Side-chain edits to a minibinder against a Chloroflexota protein

The target is the virulence factor domain-containing protein from Chloroflexota bacterium, possibly a single domain of it.

Target sequence: MTTYQMLTWHGIPTGVKAKDEHGEARQNLPIRFQAAVDAVATAVGHTETTAYLAGWQWSEPAERDGSAEEVARAVADELVAEYSPERIKALRHEIEQRLRVDADH

Starting binder sequence: GSYEEEMEKYKKIIEKISKKYGLNLRFVDLEELMSRKFKKQPPPTKEQKKILKKAYEAVKNAPNFVLQIILPGGGSIYVPRAELKKIAEEQ

Computed backbone of the complex, before any changes:
């Protein structure tokens, strides 16, 4: 009933948007997710406008029962639980390695 | 919703700084920019960086933002959150 997408930077989630027949709802993740984006962007030199913006992506749409507001909140809560500080640290490392390898090519 | 209220708060803060320091600044939601192509832009001047630091400190808890300097000739300098953090640390 509701379609939702995650806003990500090279796979680090920062927010959710959901849409149903009545409208759209959005939910930001806690600031530690944006802090992780900033840390990786700084580490790999992707802070200037073009490189930074190129990393942002909406995930493939998915469907879930509930209102847009209920779905946006539920998905955001699940992302917070799934992306523990330890998992974010591992994800940062993976992104840094991938982007440094791509820069060498 | 609370997302829209939060974003409006940050936009108003940047409007006040823009007026106070005479630099034409706009708080831009990242989502507005994701589909746009960007031309090479000049770096901010030293004086612009001082104002950008004040603006960043005022809105740094906002996610997903870019500050736009609107130039007198009609062009813009877009400074993403991550670059703003670097500028603030240099000052």
């Amino acid at each position: 009933m509701t379609t939702y997408q995650m806003l990500t930077w090279h796979g680090i989630p920062t927010g959710v948007k959901a849409k149903d027949e009545h409208g759209e709802a959005r939910q930001n993740l806690p600031i530690r997710f944006q802090a992780a984006v900033d840390a990786v962007a700084t580490a790999v030199g992707h802070t200037e406008t073009t490189a930074y913006l190129a990393g942002w992506q909406w995930s493939e749409p998915a469907e879930r029962d509930g209102s847009a507001e209920e779905v946006a909140r539920a998905v955001a809560d699940e992302l917070v639980a799934e992306y523990s500080p330890e998992r974010i640290k591992a994800l940062r490392h993976e992104i840094e390695q991938r982007l440094r390898v791509d820069a060498d090519h | 919703g609370s997302y829209e209220e939060e974003m409006e708060k940050y936009k108003k803060i940047i409007e006040k700084i823009s007026k106070k320091y005479g630099l034409n600044l706009r708080f831009v939601d990242l989502e507005e920019l994701m589909s746009r192509k960007f031309k090479k832009q000049p770096p901010p001047t030293k004086e612009q960086k001082k104002i950008l630091k004040k603006a960043y400190e005022a809105v740094k808890n906002a996610p997903n933002f870019v500050l736009q300097i609107i130039l007198p000739g009609g062009g813009s300098i877009y400074v993403p959150r991550a670059e703003l953090k670097k500028i603030a640390e240099e000052q």

Nothing here has been tested at the bench, and all structures and effects on binding are model predictions.

Variant 1 carries P63→S and is predicted to bind much more tightly than the starting design. In a binder loop, P63 rests against target N28, whereas serine only grazes target N28, L29, I31 and Q34. The gains appear next door, where binder N64 adds packing against target L7 and hydrogen bonds to target N28 and the T14 backbone. Removing the rigid proline probably lets the loop seat N64 better. This variant becomes the reference, the design on which edits are made and against which they are compared.

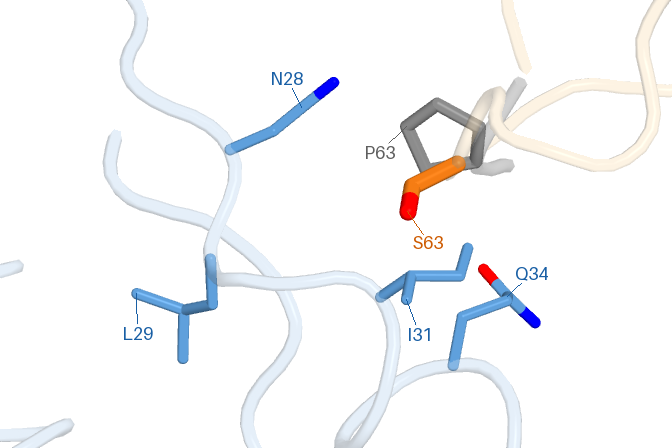
P63→S beside target N28, L29, I31 and Q34, with the old side chain gray, the new one orange and target residues blue. These views use one predicted model apiece and draw its polar contacts as dashes; a bond that most other predictions lack is treated as absent in the text.

Variant 2 combines L30→I, N64→F and Y78→H, which together are predicted to impair binding severely. Binder I30, in helix 2, extends its contact from target W56 to Y52 and L53, and H78, in strand 3, keeps the backbone hydrogen bond to target T49. F64 lies against target L7 and W56 but cannot make asparagine's hydrogen bonds to T14 and N28. That loss is a plausible cause, though no edit is isolated.

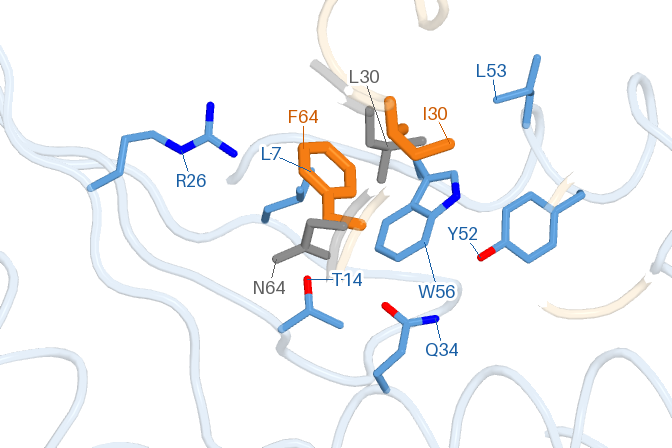
N64→F and L30→I with target T14, Y52, L53 and W56.

Variant 3, G1→N, leaves predicted binding about the same. Neither residue holds a steady contact with the target from the binder's N-terminus, and the reference keeps glycine.

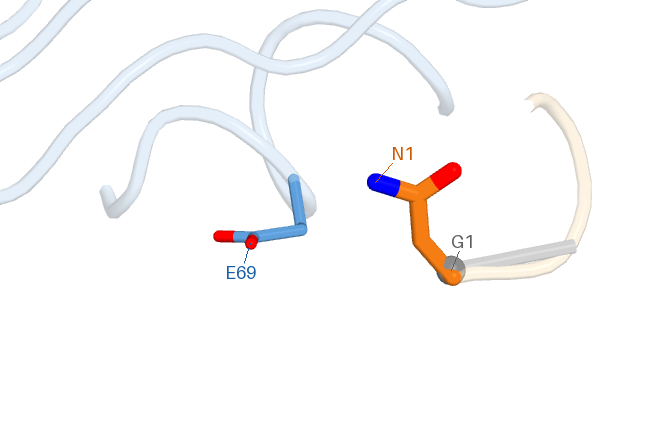
G1→N with target E69.

Variant 4 introduces E4→M, with no appreciable predicted effect. Binder E4, in helix 1, only brushes target E24, and methionine finds no lasting partner. Removing this marginal contact between like charges brings no evident benefit, so E4 stays.

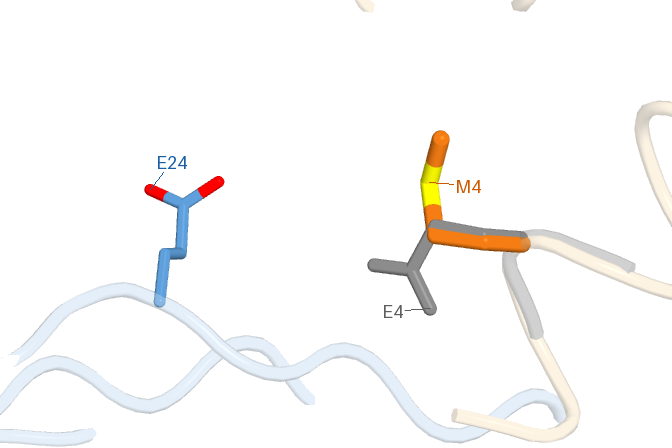
E4→M with target E24.

Variant 5 carries K60→Q, A62→K and A82→D and is predicted to bind far more weakly. The model cannot place this binder reliably, so its new contacts are unknown. In the reference, binder loop residues K60 and A62 only skim target I31, while A82, in helix 4, sits against target D38, T47 and Y52. An aspartate there could repel D38, but the other edits may also contribute.

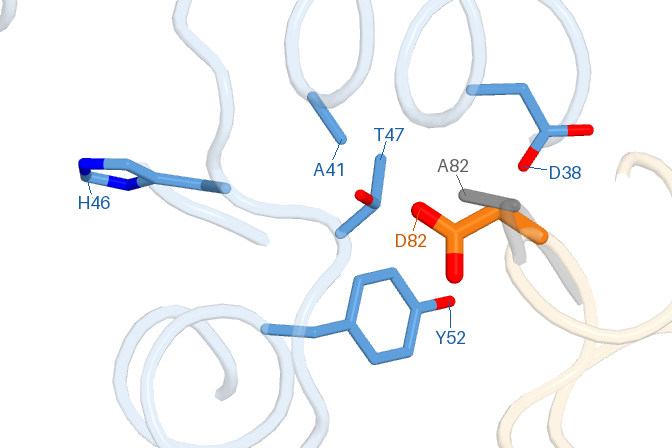
A82→D with target D38, T47 and Y52.

In variant 6, M34→T, N64→G and Y78→P are predicted to impair binding greatly. Binder M34 reaches from helix 2 across target L7, W56, Q57 and W58, while the shorter threonine meets only W56. G64 gives up asparagine's hydrogen bonds and scarcely reaches target Q34. P78 retains the backbone bond to target T49, although binder Q41 loses its own bond to that residue. Both lost packing and lost polar contacts probably matter.

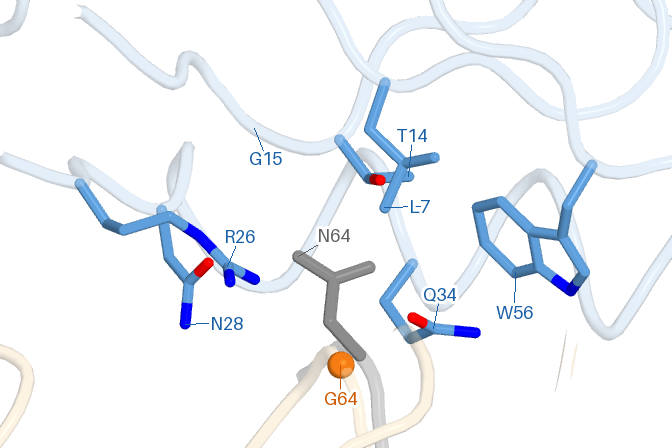
N64→G with target L7, T14, N28 and Q34.

Variant 7 brings together Q41→E, E47→K and E83→K and is predicted to bind more tightly. Binder loop residue 41 hydrogen-bonds to target T49 as either glutamine or glutamate, and binder residue 47, in helix 3, has no steady contact in either form. In helix 4, E83 hovers at the edge of target T47 and E48, whereas K83 settles against T47. A positive charge should suit the neighborhood of E48, but the edits' shares cannot be separated. All three pass into the new reference.

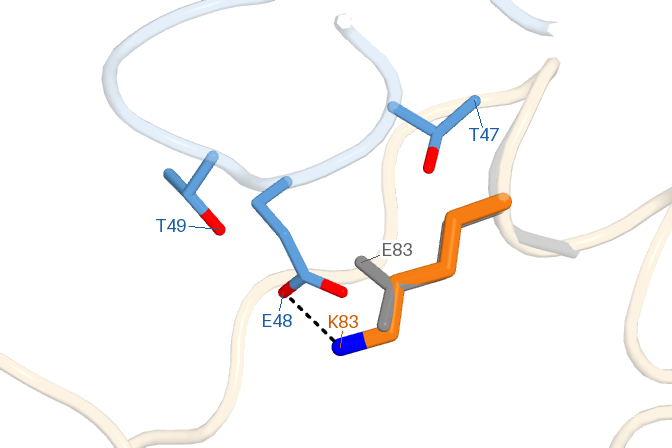
E83→K with target T47, E48 and T49.

Variant 8, A82→K, is predicted to bind much more weakly. Lysine keeps alanine's contacts with target D38, T47 and Y52 and adds a hydrogen bond to target T42. Elsewhere, binder E41 loses its bond to target T49, L33 leaves target L53, and R81 packs less against target D38. The long side chain appears to fit only by shifting the binder, a cost that even a charge complementary to D38 does not repay.

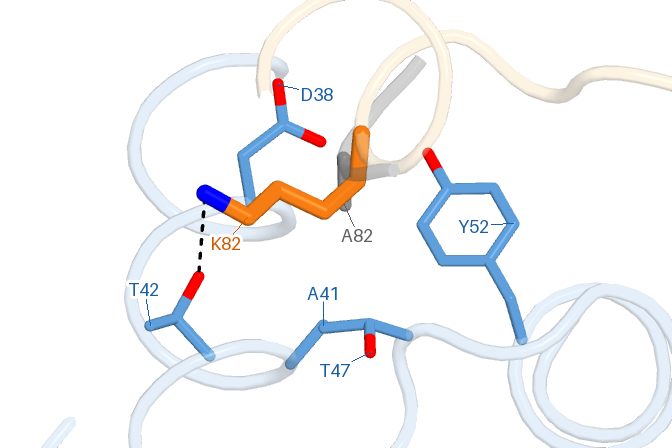
A82→K with target D38, T42, T47 and Y52.

Variant 9 makes the edit R81→W, which is predicted to impair binding sharply. From helix 4, binder R81 lies against target Q34 and forms a salt bridge with target D38. Tryptophan still touches D38 but cannot pair with its charge, and the Q34 contact disappears. Binder K85 takes up a salt bridge with D38, apparently an inadequate substitute.

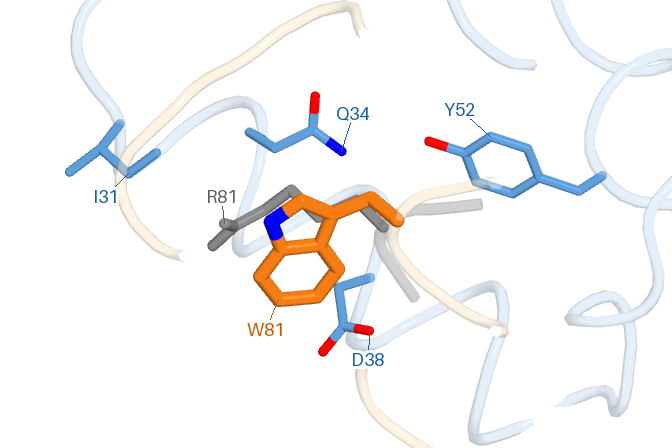
R81→W with target I31, Q34, D38 and Y52.

Variant 10 combines E31→N, N64→A and A82→S and is predicted to bind far more weakly. In helix 2, binder E31 forms salt bridges with target K17 and R26, despite the nearby negative charge of target E24. Neutral asparagine replaces these with a hydrogen bond to target W58. A64 keeps the backbone bond to target Q34 but loses those to T14 and N28. S82 gains a hydrogen bond to target D38, though any benefit is hidden by the accompanying changes.

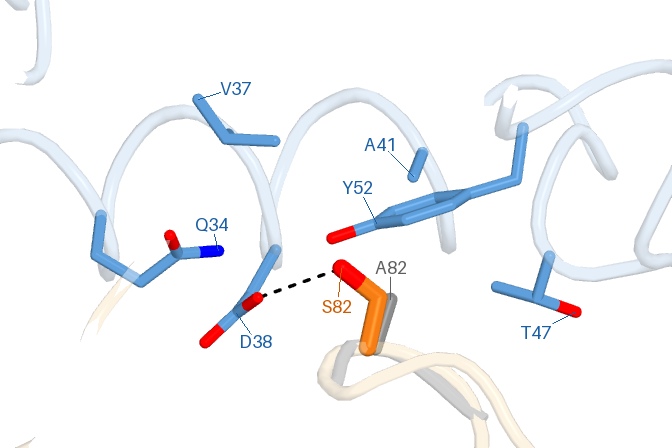
A82→S with target D38, T47 and Y52.

Variant 11, V66→M, is predicted to improve binding. From strand 2, binder V66 hardly reaches target L53, while methionine packs against target T49, Y52 and L53. Its longer, flexible, nonpolar side chain seems to fill space that valine leaves open against this target helix. M66 is carried forward in the new reference.

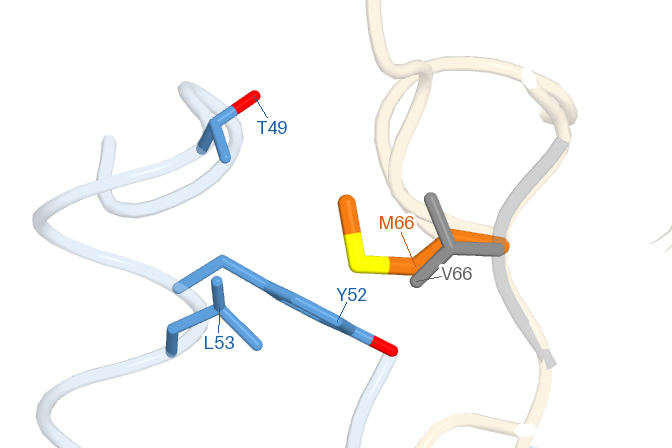
V66→M with target T49, Y52 and L53.

Variant 12 carries E41→Y, N64→E and R81→W, and a large loss of binding is predicted. No trustworthy pose emerges. The edits replace the binder residues that hydrogen-bond to target T49, T14 and N28 and that pair with target D38. R81→W is damaging alone in variant 9, so the effects of the other two remain uncertain.

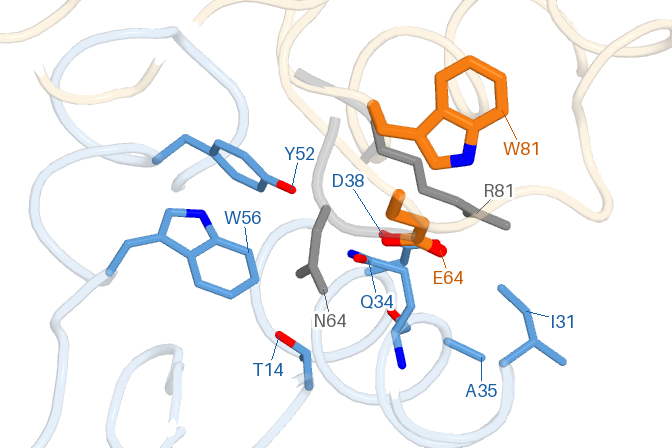
N64→E and R81→W, overlaid on the reference pose, with target T14, Q34, D38 and W56.

With N61→D, variant 13 is predicted to bind about as tightly as the reference. This binder loop position only grazes target I31 with either side chain, so the added charge has little to act on. N61 is retained.

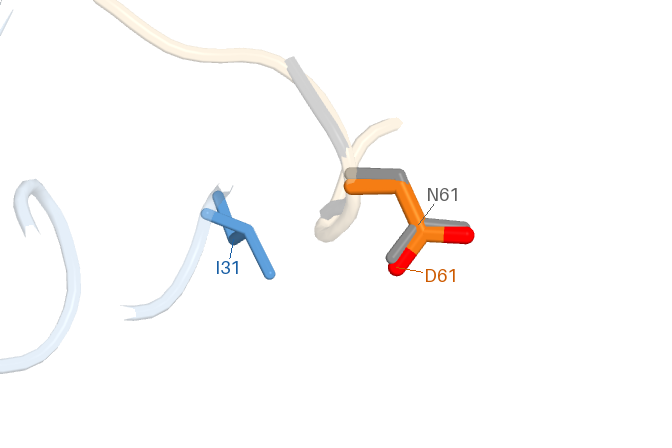
N61→D with target I31.

Variant 14, Y3→F, also makes little difference to predicted binding. In helix 1, either binder ring packs against target R26 and N28, but phenylalanine lacks tyrosine's hydrogen bond to R26. The hydroxyl therefore seems dispensable, although the reference keeps Y3.

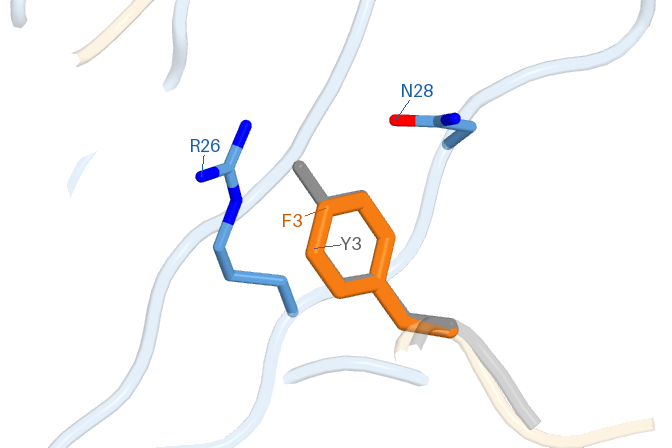
Y3→F with target R26 and N28.

In variant 15, L30→Y, P80→L and K85→I are predicted to impair binding heavily. Binder Y30 contacts target L7 instead of W56. Loop residue L80 adds target T47 to proline's contact with Y52, and I85, in helix 4, stays against target D38 without lysine's charge. Meanwhile, binder N64 loses its hold on target L7 and the T14 backbone. The bulky tyrosine may displace it, though that edit is not tested alone.

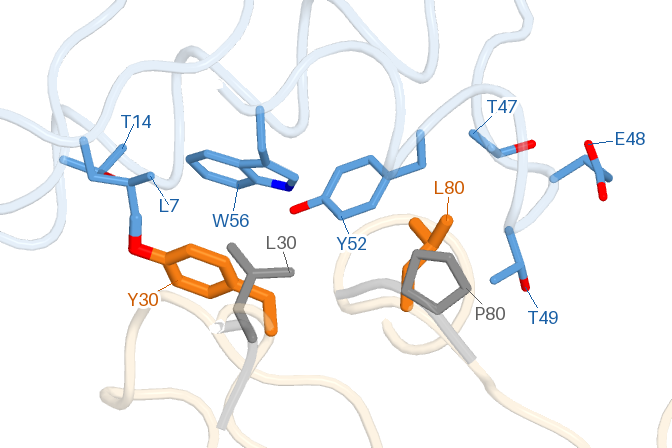
L30→Y and P80→L with target L7, T47, Y52 and W56.

Variant 16 combines L33→F, N64→R and K83→M and is predicted to bind much more weakly. In helix 2, binder F33 largely loses leucine's contact with target L53. R64 preserves the hydrogen bonds to target T14, N28 and Q34, while M83 gives up the salt bridge that K83 makes with target E48 in the current reference. Binder E31 also loses its salt bridge with target K17. Retaining the hydrogen bonds at position 64 is evidently not enough to protect this combination.

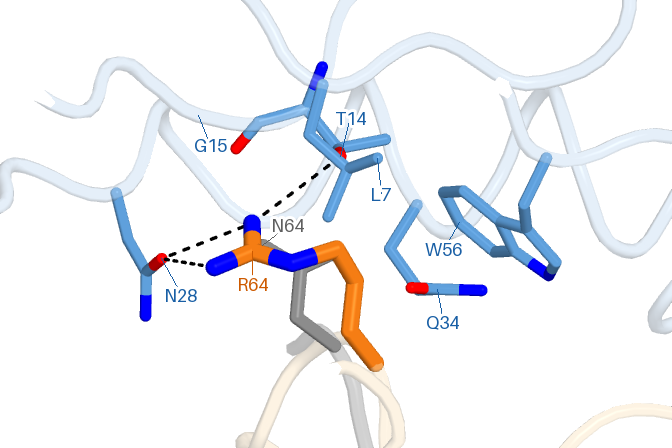
N64→R with target L7, T14, N28, Q34 and W56.

Variant 17 isolates L33→F, which is predicted to impair binding, though less than the preceding combination. Phenylalanine again makes only slight contact with target L53, and binder M66 loses its packing against target Y52. The rigid ring probably fits this hydrophobic patch less well than leucine does.

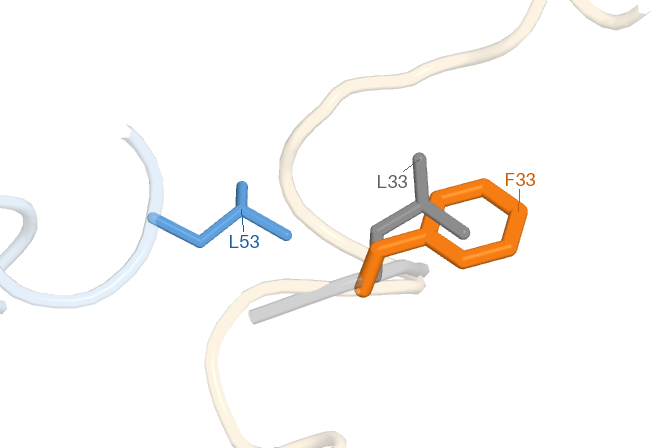
L33→F with target L53.

Variant 18 carries M66→D, A82→P and K83→L and is predicted to bind more weakly. Binder D66 only brushes target Y52, abandoning methionine's packing across the helix, and L83 touches target T47 but cannot pair with E48. P82 broadens alanine's contact with target D38 to include A41, T47 and Y52. The lost packing and salt bridge could explain the decline, leaving proline's own effect unresolved.

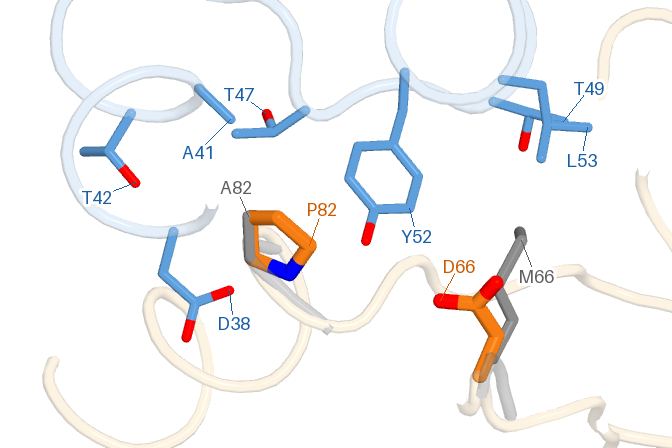
A82→P and M66→D with target D38, A41, T47, T49, Y52 and L53.

Variant 19, A82→L, is predicted to impair binding. Leucine reaches target T47 and Y52 as well as D38, but binder R81 shifts from target Q34 to I31, and K85 loses contact with target D38. As with lysine, a larger residue here appears to gain contacts at its neighbors' expense.

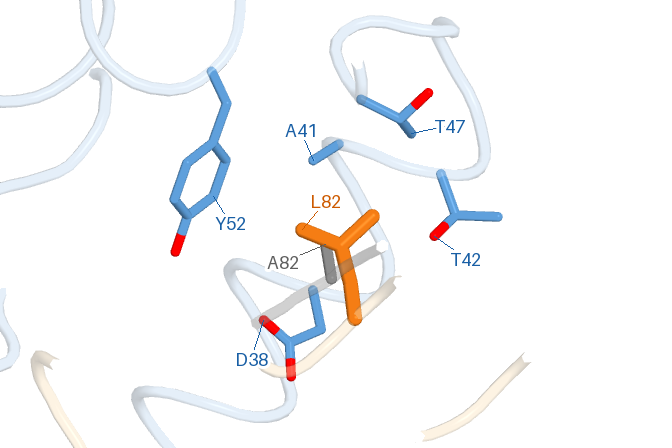
A82→L with target D38, T47 and Y52.

The best design overall is variant 11, which carries P63→S, Q41→E, E47→K, E83→K and V66→M. It has a confidently modelled interface and is predicted to bind far more tightly than the starting design.

Final binder sequence: GSYEEEMEKYKKIIEKISKKYGLNLRFVDLEELMSRKFKKEPPPTKKQKKILKKAYEAVKNASNFMLQIILPGGGSIYVPRAKLKKIAEEQ

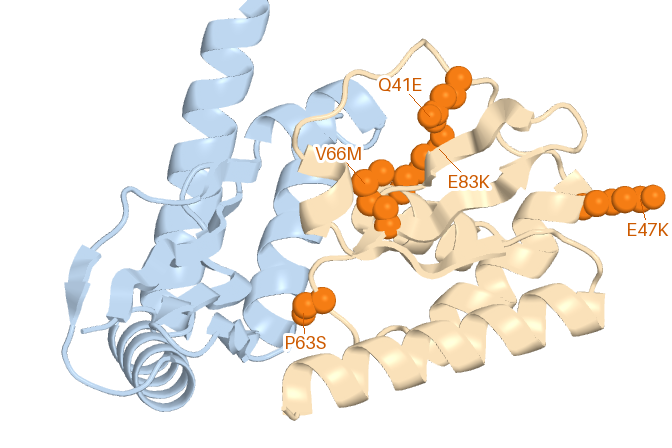
The whole final complex, with the target pale blue, the binder pale orange and side chains that differ from the start as orange spheres.

The predictions favor a binder that covers the target's nonpolar surface with well-fitted aliphatic side chains: M66 against target T49, Y52 and L53, L33 against L53, and L30 and M34 against W56 and its surroundings. They favor complementary charges around that surface, with binder R81 facing target D38, E31 facing K17 and R26, and K83 facing E48. In the binder loop, serine is preferred to proline at 63, with N64 hydrogen-bonding to target T14, N28 and Q34. The preferences at 30, 31, 34, 64 and 83 are less certain because they rest on combined edits.

Binder positions 1, 4 and 61 tolerate the edits tried, as does position 3 with its aromatic ring preserved. The predictions argue against an aromatic ring at 33, replacing the charged R81 with tryptophan, and enlarging A82, where extra contacts accompany weaker predicted binding.